Target, a metal-sensitive transcriptional regulator from Lactobacillaceae: MVQTTANQLKNRLRRADGQLQGILKMVDEGRDCQEILTQLAAVRSGVERMMGVVVAENVKQCVVDESLTAEQQARLQSALDLVVKTH

Starting binder, a nanobody (VHH): QVQLQESGGGLVQAGGSLRLSCAASGTTSGITEMGWYRQAPGKEREFVAAIYVADGTNYADSVKGRFTISRDNAKNTVYLQMNSLKPEDTAVYYCAVEKFDGSTLRSYDYWGQGTQVTVSS

In silico complex, binder last:
């Protein structure tokens, strides 16, 4: 994984971590269910974007390499399947 | 639509302090994150600090222990207290807000215009 992509992923992970910590506090405070649902949906949206970042990097790596092993082909297919499921 | 106005930048000597402010206006319901990023000339914009629901916080390693993010919910304003400033902290500091839209089930980022912070040795 190239450094620029790794930095993007780390930033998104940091965001998800902070959001989840906030949600834990909301639960302890007895916050309204709709407020909690809104925050959980934001975390889900961020995870979907993170998966897109990883899939895009994996596709780029496969294209650059010109030839794929059976293992690399299986990893590419698994990543593409995840992108489809998150749309 | 969220509009962001930063203030508090300026020139300061190394070891000094500054406090940045960012006021959010417009449709501010659904905000899930308020935070600060910075960009030095010729470098990528980088994360500095963020505050979340129930005042959870995250900081970049390079600023931990020196910078403190806080929020005034009544004013929809986020603050960044920057202490023990170093020349390496010189950058344009951008306020950013993430807002979740329940109708699209997507999050959107809004950015301020930025405020210059210059730390001289």
């Amino acid at each position: 994984m190239v450094q620029t992509t790794a930095n993007q992923l780390k930033n998104r992970l940091r965001r998800a971590d902070g959001q989840l910590q906030g949600i834990l506090k909301m639960v302890d405070e007895g916050r309204d269910c709709q407020e909690i649902l809104t925050q959980l949906a934001a975390v889900r949206s961020g995870v979907e974007r993170m998966m897109g970042v990883v899939v895009a990097e994996n596709v780029k790596q496969c294209v650059v390499d010109e030839s794929l092993t059976a293992e690399q082909q299986a990893r590419l297919q698994s990543a593409l399947d995840l992108v489809v499921k998150t749309h | 639509q969220v509009q962001l106005q930063e203030s508090g930048g300026g020139l300061v000597q190394a070891g000094g302090s500054l406090r940045l402010s960012c006021a959010a206006s417009g449709t501010t319901s659904g905000i899930t994150e308020m935070g600060w990023y910075r960009q030095a000339p010729g470098k990528e914009r980088e994360f500095v600090a963020a505050i979340y629901v129930a005042d959870g916080t995250n900081y970049a390693d390079s600023v931990k222990g020196r910078f403190t993010i806080s929020r005034d919910n009544a004013k929809n304003t986020v603050y960044l207290q920057m202490n023990s400033l170093k020349p390496e902290d010189t950058a344009v500091y951008y306020c950013a807000v993430e807002k979740f839209d329940g109708s699209t089930l997507r999050s959107y980022d809004y950015w301020g215009q930025g405020t210059q912070v210059t730390v001289s040795s």

The site was mostly helical. It included a target stretch rich in charged and polar residues, from Arg14 to Glu29, and a less charged one from Gln34 to Gly46. All structures and binding effects below were computed, and none was measured in a laboratory. Mutations refer to the binder, numbered sequentially along its chain. Each trial was compared with the template, the best design so far. The first template was the starting binder, which had no reliable predicted pose.

## Trial 1

Val53Leu+Leu105Ser was predicted to impair binding. It enlarged a hydrophobic side chain in CDR2 and made one in CDR3 small and polar. Neither design docked reliably, so contacts could not explain the decline.

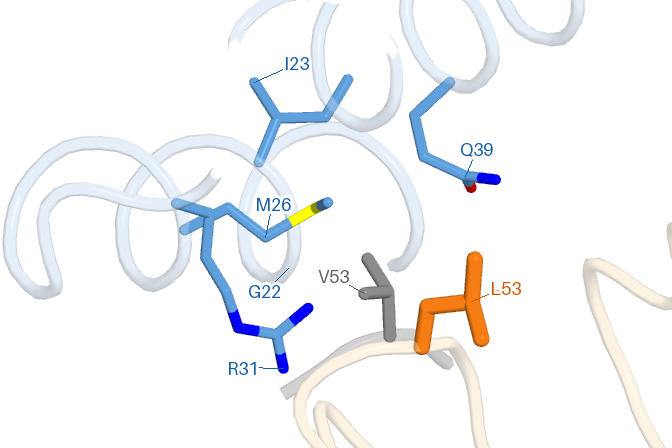
Val53Leu near target Gly22, Met26 and Gln39, with the old side chain gray, the new one orange and target residues blue. Only one of the repeated predictions is pictured each time, with dashes for its possible hydrogen bonds; the text counts only contacts that most of the models share.

## Trial 2

For Glu33Lys+Asn58Thr, predicted affinity was lower than the template's. The pair reversed a CDR1 charge and placed a branched residue in CDR2, but the pose remained uncertain.

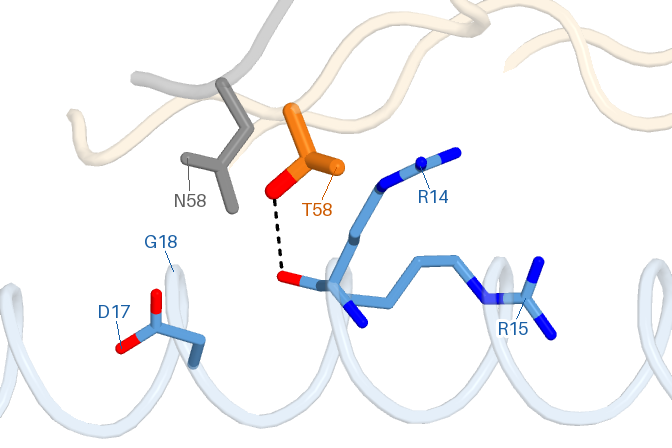
Asn58Thr near target Arg14, Asp17 and Gly18.

## Trial 3

Ala50Lys+Asn58Val appeared to disfavor binding in the model. CDR2 gained a positive charge and exchanged an amide for a hydrophobic group, again without yielding a trustworthy interface.

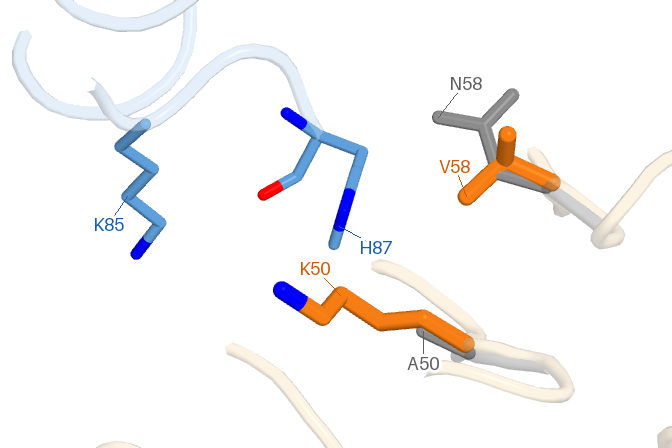
Ala50Lys+Asn58Val near target Lys85 and His87, with the old binder overlaid on the new pose.

## Trial 4

The Tyr52Asp+Gly56Ser variant was predicted to be a poorer binder. CDR2 lost an aromatic ring and a flexible glycine, but with no settled pose, the cause was unclear.

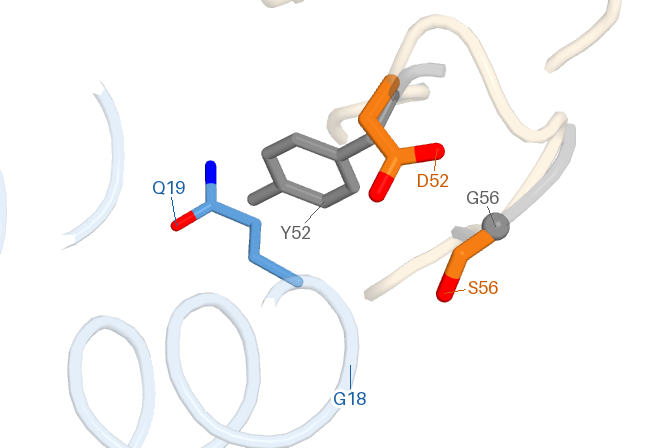
Tyr52Asp+Gly56Ser near target Gly18 and Gln19, with the old binder overlaid on the new pose.

## Trial 5

With Leu105Asn+Ser107Pro, computed affinity was similar to the template's. Adding an amide and a rigid proline to CDR3 left the placement unresolved, and the starting binder remained the template.

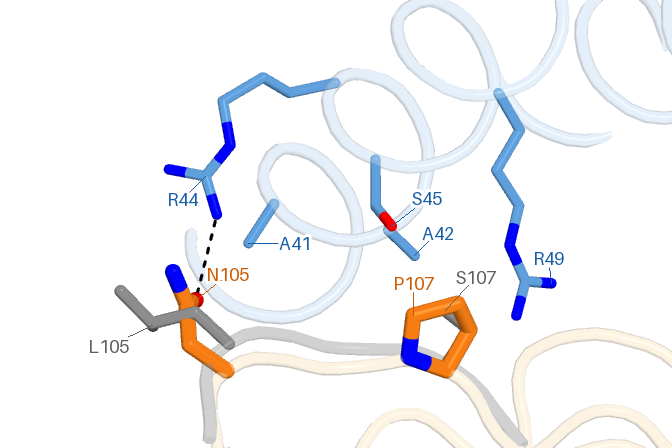
Leu105Asn+Ser107Pro near target Ala42, Arg44, Ser45 and Arg49.

## Trial 6

Asn58Lys+Ser107Asn appeared to favor binding strongly in the model, and became the template. A well-defined pose emerged. In CDR2, Lys58 lay against target Arg14, Asp17 and Gly18 and formed a salt bridge with Asp17, suiting lysine's long, flexible chain and charged tip. In CDR3, Asn107 hydrogen-bonded to the backbone of target Ala42, while its own backbone bonded to target Ser45 and Arg49.

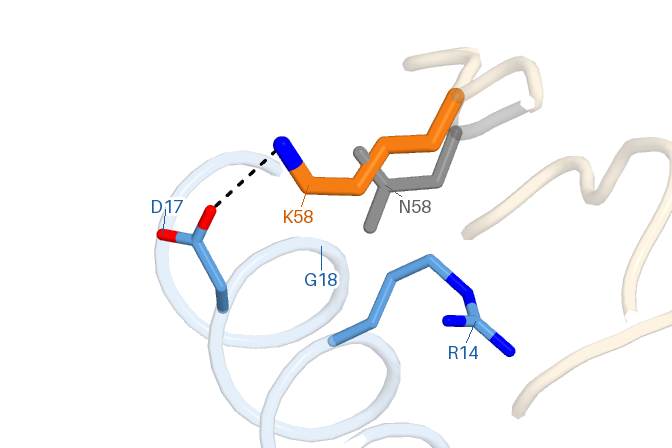
Asn58Lys near target Arg14, Asp17 and Gly18.

## Trial 7

Gly56Val+Asp101Asn was predicted to improve binding and was carried forward. Gly56 in CDR2 had only grazed target Lys25, whereas Val56 rested on target Gln21, Gly22 and Lys25. A glycine leaves room on a helix surface, which valine plausibly filled. Position 101 in CDR3 had no persistent contact in either form. Binder Glu44 lost a hydrogen bond to target Asn7.

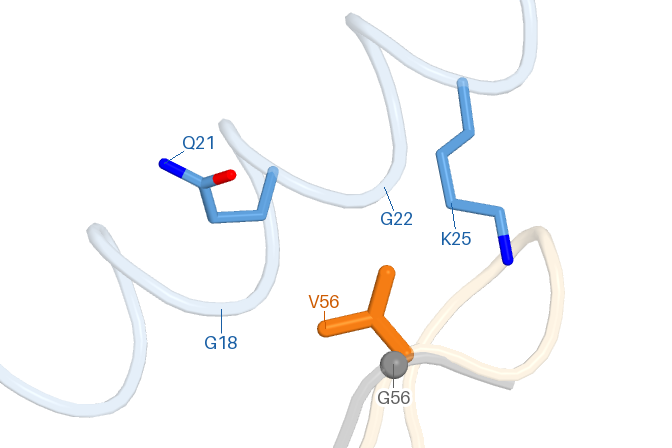
Gly56Val near target Gln21, Gly22 and Lys25.

## Trial 8

For Val53Thr+Asp109Thr, predicted affinity was lower. The more polar Thr53 still met target Met26 and Gln39 but no longer Gly22. In CDR3, Thr109 gave up the salt bridge to target Arg15. Either loss could have contributed, and new bonds from binder Glu33 and Tyr52 to target Arg14 evidently did not compensate.

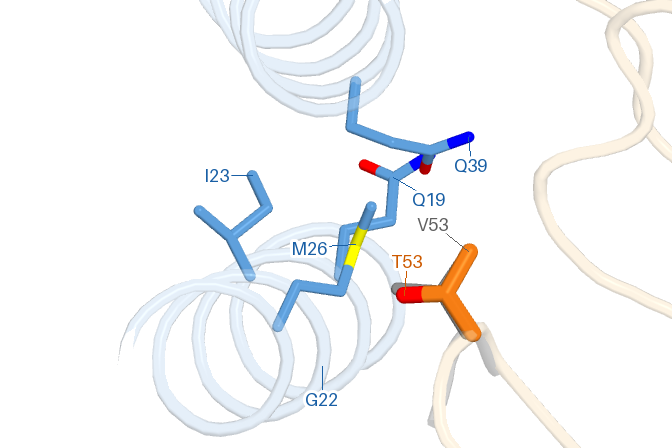
Val53Thr near target Gly22, Met26 and Gln39.

## Trial 9

Asn101Asp+Asn107Ser appeared neutral for binding in the model, and the template was kept. Both mutations restored starting residues. Asp101 stayed out of steady contact, and Ser107 lost the bond to target Ala42 but kept its backbone bonds to target Ser45 and Arg49. Some hydrogen bonds elsewhere also disappeared. The result suggested that Lys58 and Val56 had supplied most of the earlier gains.

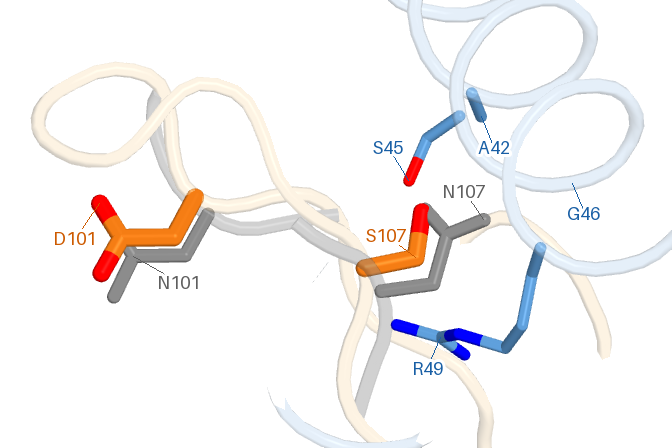
Asn101Asp+Asn107Ser near target Ala42, Ser45 and Arg49.

## Trial 10

The Gly102Trp+Tyr108Glu variant was predicted to be a better binder and became the template. Gly102 in CDR3 had made no lasting contact. Trp102 covered target Leu37, Thr38 and Ala41 and hydrogen-bonded to Thr38, suiting a broad ring with a polar NH. Position 108 had no stable contact before or after, making tryptophan the likelier contributor, although it was not tested alone. Binder Glu33 and Tyr52 also gained bonds to target Arg14, and the Ile31 backbone to target Gln39, while hydrogen bonds to target Gln19 and Lys25 were lost.

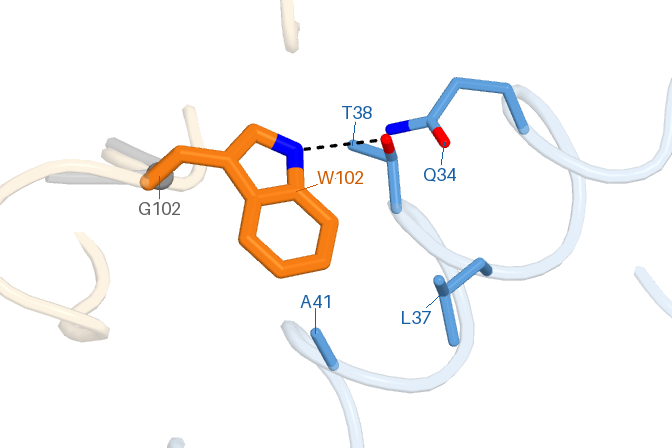
Gly102Trp near target Leu37, Thr38 and Ala41.

## Trial 11

With Glu33Gln+Val53Trp, computed affinity was far lower. Glu33 had formed salt bridges with target Arg14 and Arg15, whereas neutral Gln33 merely leaned on Arg15. Trp53 touched target Met26 and Gln39 but not Gly22, perhaps being too bulky for valine's place. Binder Tyr37 and Tyr52 also lost their hydrogen bonds to target Arg14.

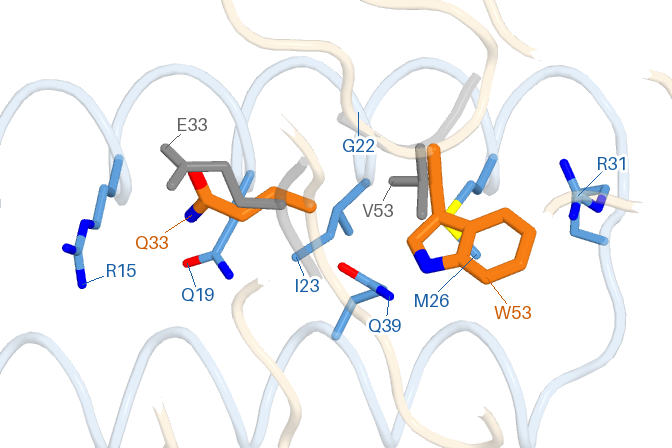
Glu33Gln+Val53Trp near target Arg15, Gly22, Met26 and Gln39.

## Trial 12

Glu33Gln+Tyr52Arg appeared to disfavor binding strongly in the model, and no reliable pose remained. Tyr52 had hydrogen-bonded to target Arg14 and packed against target Arg15, Gly18 and Gln19. Removing an acid while adding a positive charge beside these arginines probably made the surfaces electrostatically incompatible.

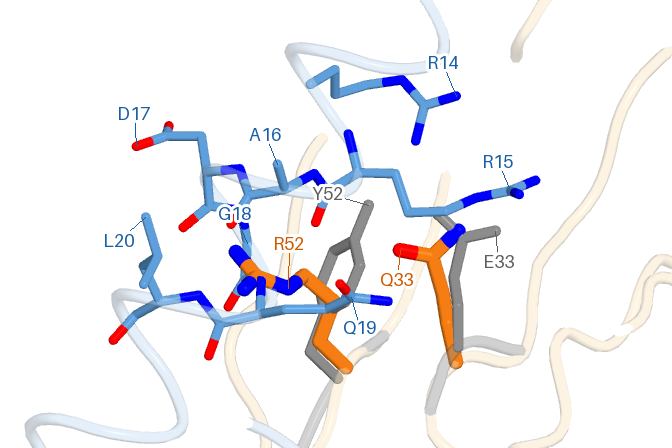
Glu33Gln+Tyr52Arg overlaid on the template's pose, near target Arg14, Arg15, Gly18 and Gln19.

## Trial 13

Glu33Tyr+Tyr52Asn was predicted to impair binding severely. Tyr33 touched target Arg15 but could not replace the salt bridges. The smaller Asn52 hydrogen-bonded to the backbone of target Gly18, without the former ring's packing or its bond to target Arg14. The pose survived, but neutral polar groups seemed poor substitutes for the original acid and ring.

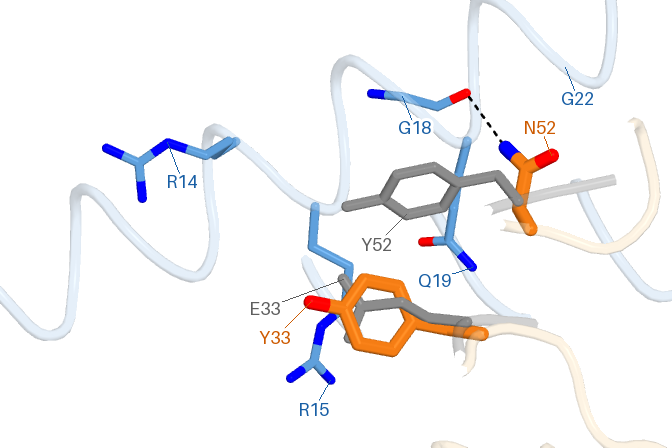
Glu33Tyr+Tyr52Asn near target Arg14, Arg15, Gly18 and Gln19.

## Trial 14

For Ala54His+Lys58Arg, predicted affinity was lower. His54 in CDR2 kept alanine's contact with target Lys25, reached target Met26 and hydrogen-bonded to target Glu29. Arg58 retained the salt bridge to target Asp17 and contact with Arg14, but no longer packed against Asp17 and Gly18. That looser fit may have outweighed histidine's added contacts, although the effects were not separated.

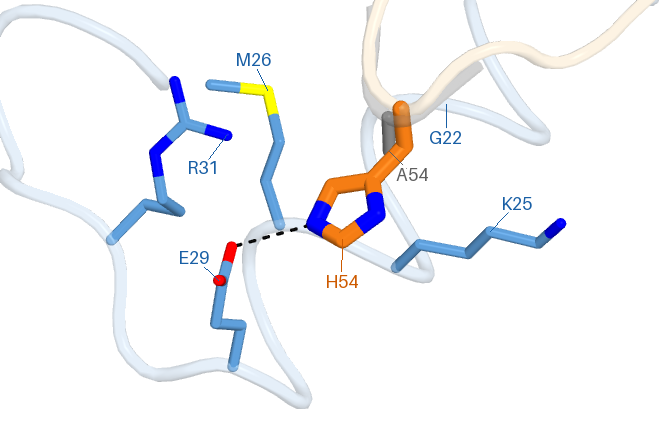
Ala54His near target Lys25, Met26 and Glu29.

## Trial 15

Lys58Tyr+Asn107Ile appeared to disfavor binding strongly in the model. Tyr58 covered the same target residues as lysine but offered Asp17 a hydrogen bond in place of a salt bridge. Ile107 lay against target Ala42, Ser45 and Arg49 and lost the bond to the Ala42 backbone. Serine had lost that bond without evident cost, which pointed to the missing charge at position 58, though a penalty from isoleucine remained possible. New salt bridges from binder Asp109 to target Arg12 and Arg49 did not rescue the variant.

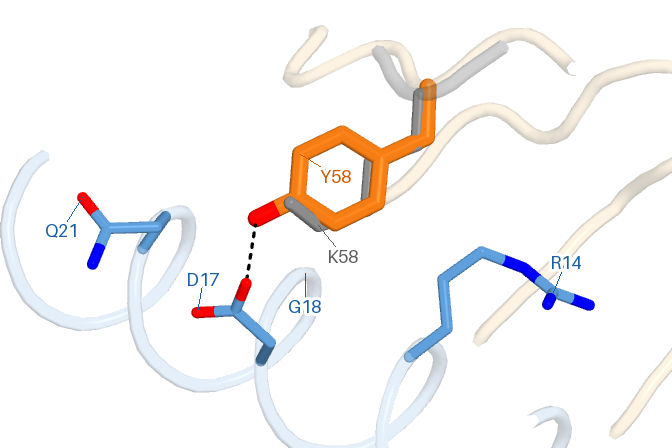
Lys58Tyr near target Arg14, Asp17 and Gly18.

## Trial 16

The Thr32Asp+Tyr52Ala variant was predicted to be a much poorer binder and could not be docked reliably. Thr32 in CDR1 had rested on target Gln39 and Ala42, where a charge may be hard to bury. Alanine removed the ring that had spanned target Arg15, Gly18 and Gln19. Either change could have unseated the binder.

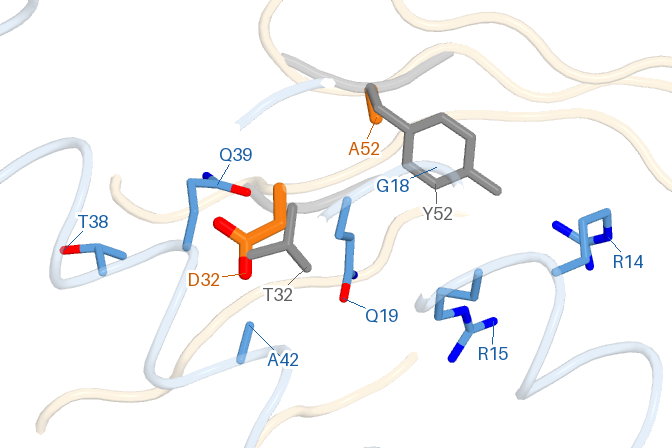
Thr32Asp+Tyr52Ala overlaid on the template's pose, near target Arg15, Gly18, Gln19, Gln39 and Ala42.

## Trial 17

With Lys58Arg+Asp109Thr, computed affinity was lower. Arg58 touched target Arg14 and bonded to its backbone, this time without a salt bridge to target Asp17. Thr109 lost the bridge to target Arg15, and binder Glu33, Tyr37 and Phe47 lost their contacts with target Arg14. In both of its trials, arginine fitted differently from lysine despite sharing its charge.

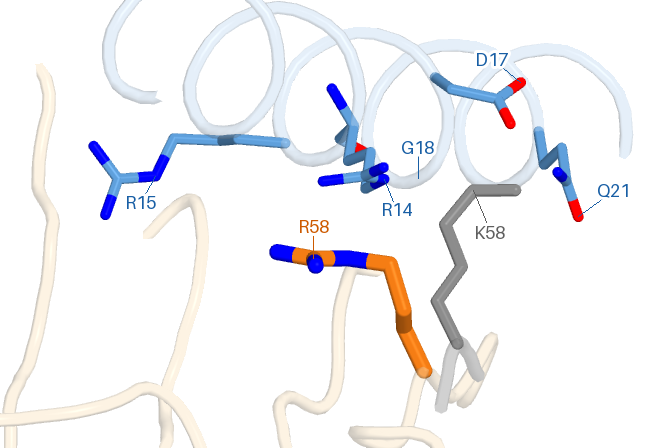
Lys58Arg near target Arg14, Asp17 and Gly18.

## Trial 18

Phe100Leu+Asp109Gly appeared to disfavor binding in the model. Leu100 in CDR3 preserved phenylalanine's contacts with target Thr38, Ala41 and Ala42. Gly109 lost the salt bridge to target Arg15, and binder Glu98 lost its hydrogen bond to target Gln19. The missing acid was the more evident explanation, though the smaller leucine might also have packed less well.

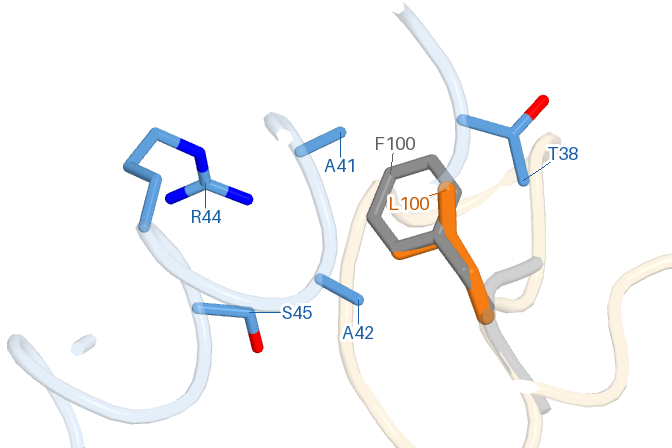
Phe100Leu near target Thr38, Ala41 and Ala42.

## The resulting design

The best design came from trial 10 and carried Gly56Val+Asn58Lys+Asp101Asn+Gly102Trp+Ser107Asn+Tyr108Glu. It had a well-defined modelled interface and was predicted to bind far better than the starting binder.

Final sequence: QVQLQESGGGLVQAGGSLRLSCAASGTTSGITEMGWYRQAPGKEREFVAAIYVADVTKYADSVKGRFTISRDNAKNTVYLQMNSLKPEDTAVYYCAVEKFNWSTLRNEDYWGQGTQVTVSS

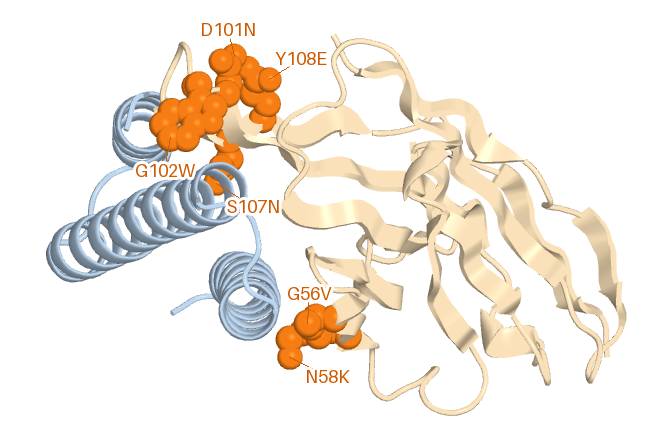
The final complex, with the target pale blue, the binder pale orange and side chains that differ from the start as orange spheres.

## What the predictions favored

The predictions favored matching the charges on target Arg14, Arg15 and Asp17. Binder Glu33 bridged both arginines, Glu98 and Asp109 paired with Arg15, and Lys58 paired with Asp17. Tyr52 and the framework residues Tyr37 and Phe47 surrounded Arg14 with aromatic side chains.

Small target residues left room for nonpolar packing. Compact valines at binder positions 53 and 56 suited the surface around target Gly22, while the larger Phe100 and Trp102 covered the patch from target Leu37 to Ala42. Binder Thr32 rested alongside, and positions 105 and 107 contributed backbone hydrogen bonds. Position 107 appeared to accept serine or asparagine, and positions 101 and 108 made no steady contacts.

The predictions argued against removing the acids at binder positions 33 and 109, losing the ring at 52, replacing Lys58 even with arginine, or making position 53 bulkier or more polar. Because mutations were always paired, these preferences remained inferences. Extra contacts elsewhere repeatedly failed to offset the loss of a well-placed salt bridge.